User: Which surface of this Hymenobacter cupin domain-containing protein does the nanobody cover?

Target: MDATFLVKVSEKDTEGRCVIFDTLRPEKVGPALHKHDNCDEWFQVLEGEFKFQAGEEIMRLKVGDTLLVPRGTAHAFVKTSEGAGRLIVMHQPAARMEEYFRTASKLKDQSVEGRRALAASYGTQFVGPALKPD

Starting nanobody: EVQLQASGGGLVQAGGSLRLSCAASRSDIINPGMGWYRQAPGKQRELVASISWNGNTKYPDSVKGRFAISRDNAENTVYLQMNSLKPEDTAVYYCNTRVSSREQFWGQGTQVTVSS

Computed backbone of the complex, before any changes:
Amino acid sequence: MDATFLVKVSEKDTEGRCVIFDTLRPEKVGPALHKHDNCDEWFQVLEGEFKFQAGEEIMRLKVGDTLLVPRGTAHAFVKTSEGAGRLIVMHQPAARMEEYFRTASKLKDQSVEGRRALAASYGTQFVGPALKPD
Amino acid sequence: EVQLQASGGGLVQAGGSLRLSCAASRSDIINPGMGWYRQAPGKQRELVASISWNGNTKYPDSVKGRFAISRDNAENTVYLQMNSLKPEDTAVYYCNTRVSSREQFWGQGTQVTVSS
């Protein structure tokens, strides 16, 4: 996971009702296709352009565009523009996603298996390949 | 606020080695990118090495092959191994952490002096 997260709204601030990150995306890579069993996820593009998949739909988002991914919907994204990109990401409810990212940050086993085992313990299932940029 | 504590500088003869370290912490930042910069008297601050959270590194040609950046993500610490030091490597070395496309935080510098 090669992304920086700035915690804008902690899950502790909201007693678990939501969490909001500002995430810096320096590379044209993104997470493999995955779903969250326990939270909805909302995105807004702050810098750059991104390709998203939500369910079977592929879409392109530019600065200002938003996307809601309801819980249980498989999704992935990748930056398609040059330079660093930025997204605002909200999880609602927070579903311990802040704890997940902080734990993943310190995980000794950074193999695919290790990262996926941790994700599964927080309600995230990987279900397909990462998106490629065009 | 970011707390950056750089150490490991000093005086060394040409051809020698030094290892710099810098611990960083800030409770609202997860997976920061880290880097080392240097500034010699009368010169602009320049990148020496950068490392992403996943370990991707970048170096300018002036130090490539002689310097190696690494990180310990469990300790939020970045290191710079400097080998085959030359007098022109004399500078104040700074570590930094980057939190957004527009926001970087700098530590206090550590002096590296390479004598001939």

Reply: Mainly the N-terminal tail, the strand that follows it and a neighbouring helix. All structures and binding effects here are computed predictions, not experimental measurements. Numbering runs sequentially along each chain.

User: What does p.Ser52Thr in the binder do to affinity?

Reply: Predicted affinity stays about the same, so serine remains. Both side chains hydrogen-bond from CDR2 to target Asp2, and threonine's added packing there brings no evident benefit.

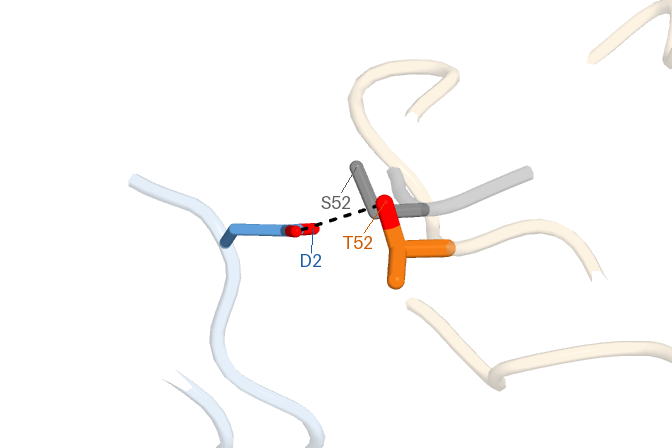
The p.Ser52Thr substitution, with the old side chain gray, the new one orange and target Asp2 blue. Each close-up shows one of several predicted models, with close polar atoms joined by dashes; the discussion ignores those that don't recur across predictions.

User: Keep or toss p.Ile30Val with p.Ser101Ala?

Reply: Toss; predicted binding worsens. Binder Ile30 rests against target Phe5, Phe101 and Arg102, while binder Ser101 hydrogen-bonds to target Glu47. The mutant cannot be placed reliably, and neither substitution can be singled out.

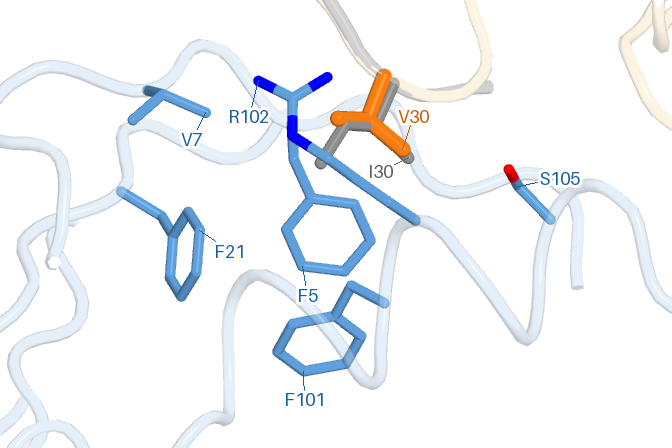
The p.Ile30Val site amid target Phe5, Phe101 and Arg102.

User: Does p.Gly33Pro weaken or strengthen binding?

Reply: It strengthens predicted binding and is carried forward. Glycine in CDR1 only grazes target Thr4, whereas proline's ring sits against it and may also stiffen the loop.

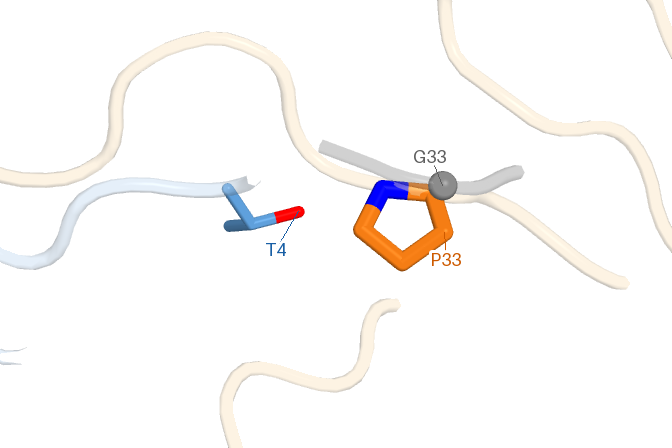
The p.Gly33Pro site beside target Thr4.

User: Where does p.Asn31Tyr with p.Asn56His stand against the best design so far?

Reply: Behind it in predicted binding, so both are dropped. Tyr31 lies against the target helix but gives up asparagine's hydrogen bonds to target Met1, Ala3 and Ser105. Binder positions 52, 53, 54 and 56 all lose hydrogen bonds to target Asp2. The extra packing apparently cannot replace that polar network.

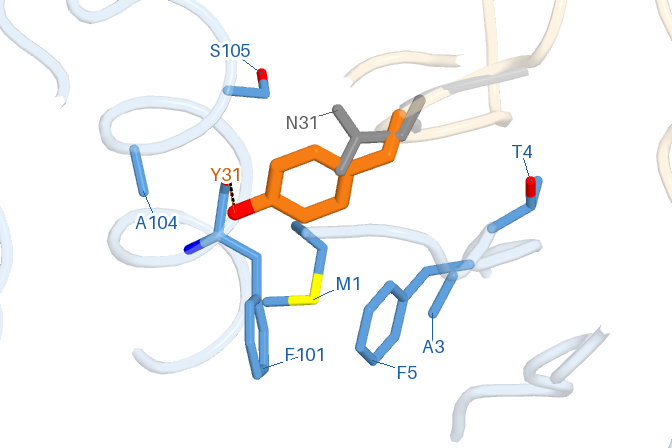
The p.Asn31Tyr site with target Met1, Ala3, Phe101 and Ser105.

User: Is p.Ser52Thr with p.Val99Asn favourable or unfavourable?

Reply: Strongly favourable in the prediction, and both are kept. In CDR3, Asn99 settles against target Leu6, which valine only brushes. Binder Ser100 trades contact with target Arg86 for hydrogen bonds to target Asp22, though binder positions 31, 52 and 101 lose bonds to target Met1, Asp2 and Glu47, respectively. Since p.Ser52Thr alone looks neutral in the starting design, Asn99 probably drives the gain.

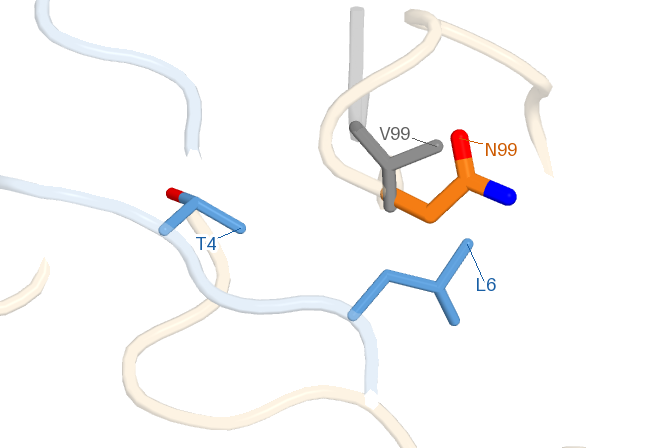
The p.Val99Asn site near target Thr4 and Leu6.

User: What do p.Asn31Val and p.Asn99Tyr together do to affinity?

Reply: They sharply reduce predicted affinity, so both asparagines stay. Valine cannot make Asn31's side-chain hydrogen bonds to target Ala3 and Ser105, and tyrosine may crowd target Leu6. These are guesses, because no dependable binding arrangement emerges.

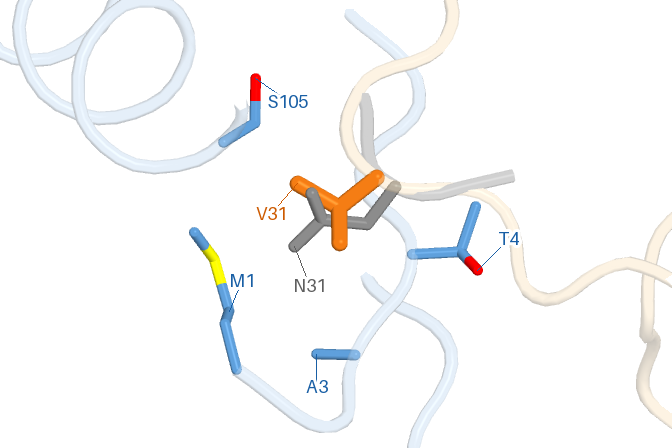
The p.Asn31Val site with target Met1, Ala3, Thr4 and Ser105.

User: Keep or toss p.Thr52Leu?

Reply: Toss; modelled binding worsens. Leucine presses against target Asp2, which threonine hardly reaches in the best design so far. A bulky hydrocarbon probably suits that carboxylate less than a small side chain with a hydroxyl.

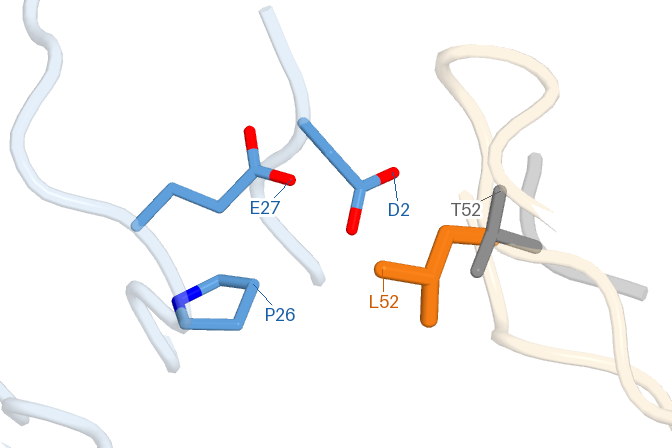
The p.Thr52Leu site with target Asp2, Pro26 and Glu27.

User: Does p.Ile29Arg weaken or strengthen binding?

Reply: It greatly weakens predicted binding and is discarded. Isoleucine skims target Thr4, Phe5 and Leu6, and arginine's contacts are similarly faint, but binder Asn99 loses its packing against target Leu6. Ile29 may help hold the binding loops in shape.

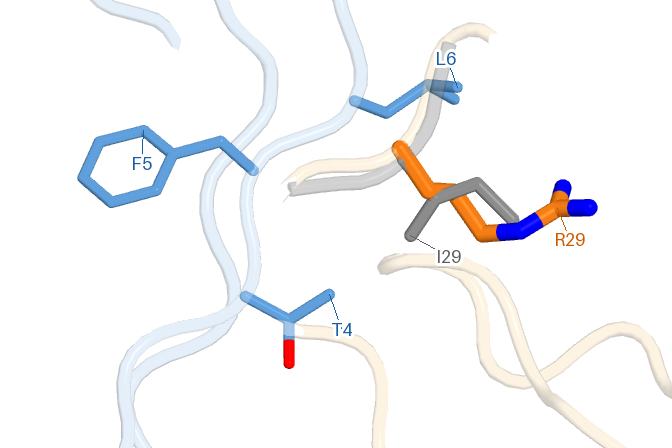
The p.Ile29Arg site alongside target Thr4, Phe5 and Leu6.

User: Where does the p.Gln104Asp mutant stand?

Reply: Ahead in predicted binding, making it the best design so far. Neither residue at this CDR3 position touches the target consistently, so the contacts do not explain the gain.

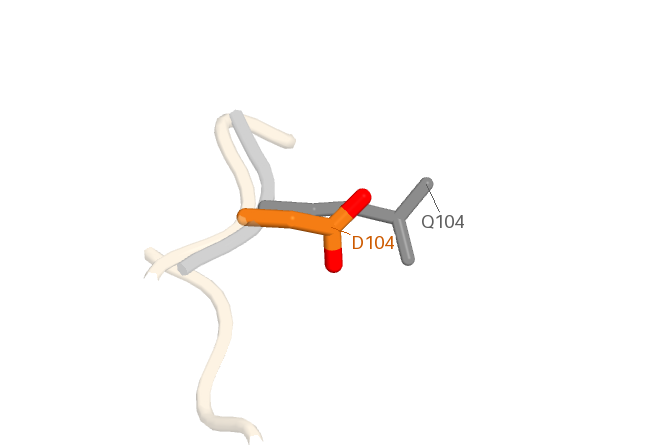
The p.Gln104Asp site, with no target residue close enough to draw.

User: Is p.Pro33Lys favourable or unfavourable?

Reply: Unfavourable as modelled, so proline stays. Both residues only graze target Thr4 here, and the mutant even adds contacts elsewhere, with target Met1, Asp2 and Arg86. Proline's value may therefore lie in restraining the backbone.

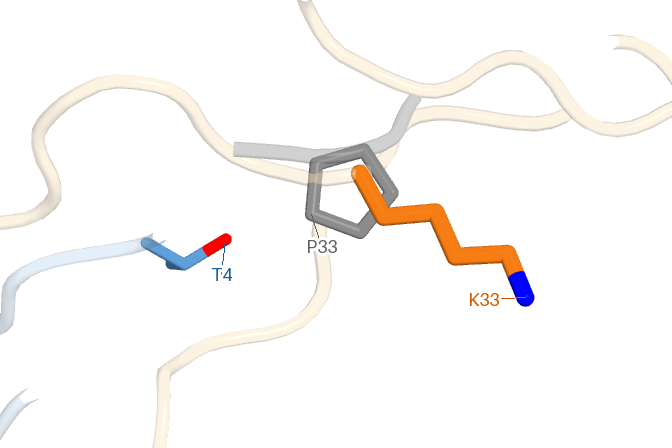
The p.Pro33Lys site next to target Thr4.

User: What does p.Ser100Asp do to affinity?

Reply: Expected affinity falls steeply, so serine is retained. Ser100 nestles among target Thr4, Asp22, Thr23 and Leu24, hydrogen-bonding to Asp22's backbone and side chain. Aspartate, plausibly repelled by Asp22, merely brushes target Arg86. The salt bridge from binder Arg102 to target Glu47 also disappears.

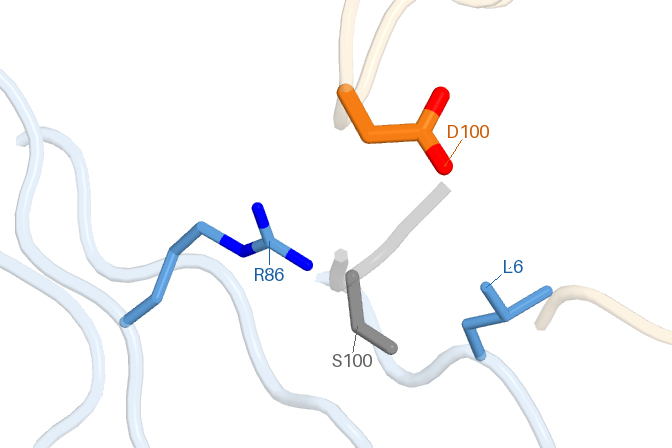
The p.Ser100Asp site with target Leu6 and Arg86, the old binder overlaid on the new pose.

User: Keep or toss p.Ile30Val with p.Asn31Glu?

Reply: Toss; computed binding is far worse. The shorter Val30 keeps the backbone pairing with target Phe5 but no longer packs against target Phe101. Glu31 touches target Ser105 without asparagine's hydrogen bond. Either loss could matter.

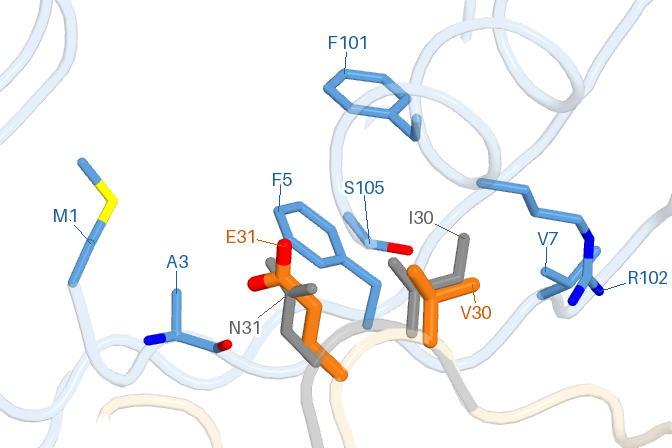
The p.Ile30Val and p.Asn31Glu sites with target Phe5, Phe101, Arg102 and Ser105.

User: Does p.Asn54Thr with p.Ser101Ala weaken or strengthen binding?

Reply: It strengthens modelled binding, and both carry forward. Thr54 keeps asparagine's contacts with target Asp2, adding a side-chain hydrogen bond to it and packing against target Met1. Binder position 101 stays marginal, near target Arg86. The contacts point toward Thr54, but no mutant isolates it.

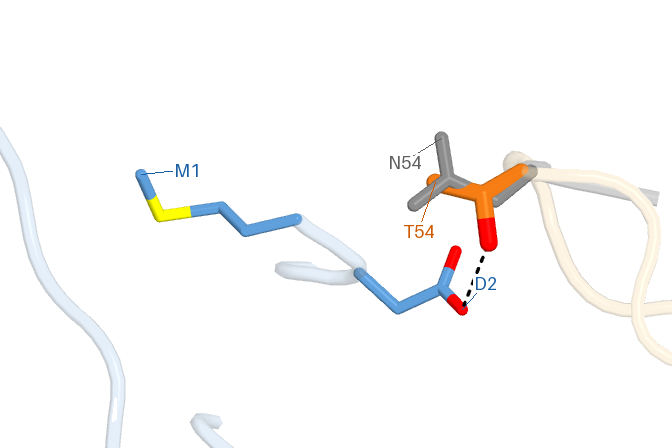
The p.Asn54Thr site beside target Met1 and Asp2.

User: Where does p.Ile30Tyr with p.Pro33Val stand against the best design so far?

Reply: Far behind in predicted binding, so neither is kept. Tyr30 retains isoleucine's contacts and reaches target Val7, but binder Ser27 and Asn31 lose hydrogen bonds to target Arg102 and Ser105. Val33, like proline, scarcely meets target Thr4. A bulkier ring, a looser backbone or both may shift CDR1.

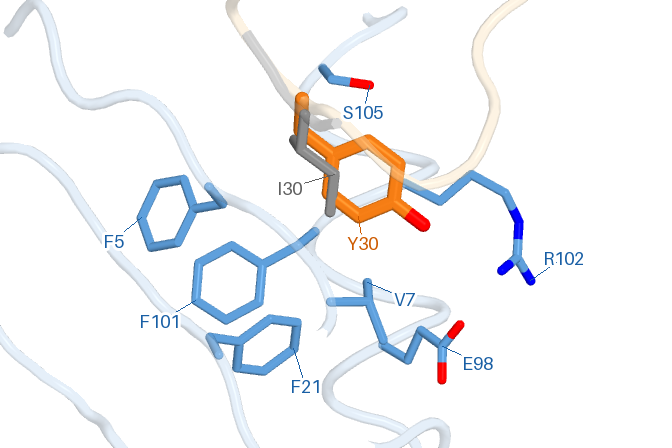
The p.Ile30Tyr site amid target Phe5, Val7, Phe101 and Arg102.

User: Is p.Ser27Thr with p.Ser100Lys favourable or unfavourable?

Reply: Strongly unfavourable in the prediction, so both serines stay. Thr27 preserves the backbone hydrogen bond to target Arg102. Lys100 loses serine's whole network around target Asp22, and the binder's salt bridge to target Glu47 breaks. Lysine may be too long despite its complementary charge, though its effect is not isolated.

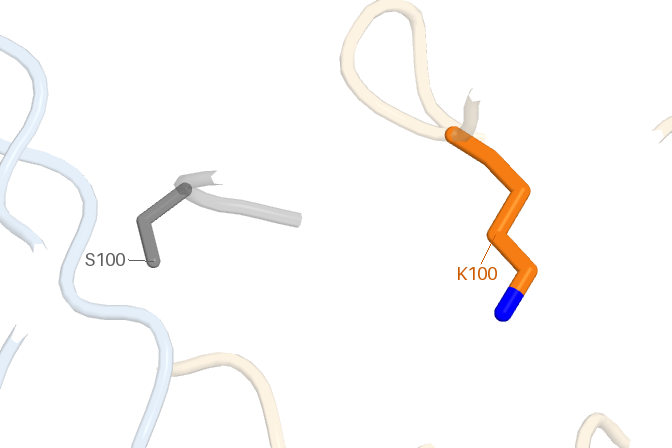
The p.Ser100Lys site, with the old binder overlaid on the new pose and no target residue close enough to draw.

User: Which design is best overall, and what does this target want?

Reply: The best carries p.Gly33Pro, p.Ser52Thr, p.Asn54Thr, p.Val99Asn, p.Ser101Ala and p.Gln104Asp. It is predicted to bind far better than the start, with a confidently modelled interface.

Final nanobody: EVQLQASGGGLVQAGGSLRLSCAASRSDIINPPMGWYRQAPGKQRELVASITWTGNTKYPDSVKGRFAISRDNAENTVYLQMNSLKPEDTAVYYCNTRNSAREDFWGQGTQVTVSS

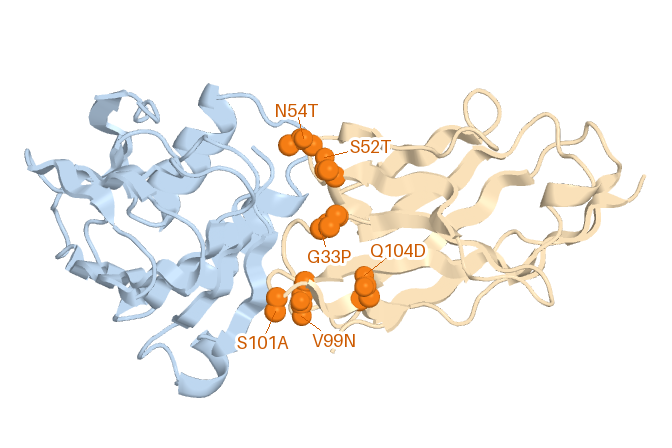
The final complex, with the target pale blue, the binder pale orange and the changed side chains as orange spheres.

In CDR1, the predictions favour backbone pairing of Asp28 and Ile30 with target Val7 and Phe5, an isoleucine-sized side chain at 30 against target Phe101, and Asn31 hydrogen-bonding to target Ser105. Binder Ile29 and Pro33 probably support that loop.

In CDR2, they favour small hydroxyl-bearing residues at 52 and 54 around target Asp2. In CDR3, they favour Asn99 against target Leu6 and a small, neutral Ser100 bonding to target Asp22, with binder Arg102 pairing with target Glu47.

They argue against giving the binder arginine at 29, lysine at 33, leucine at 52 or a charge at 100. Resizing Ile30 or replacing Asn31 also looks risky, although that evidence, like that for Lys100, comes only from paired substitutions.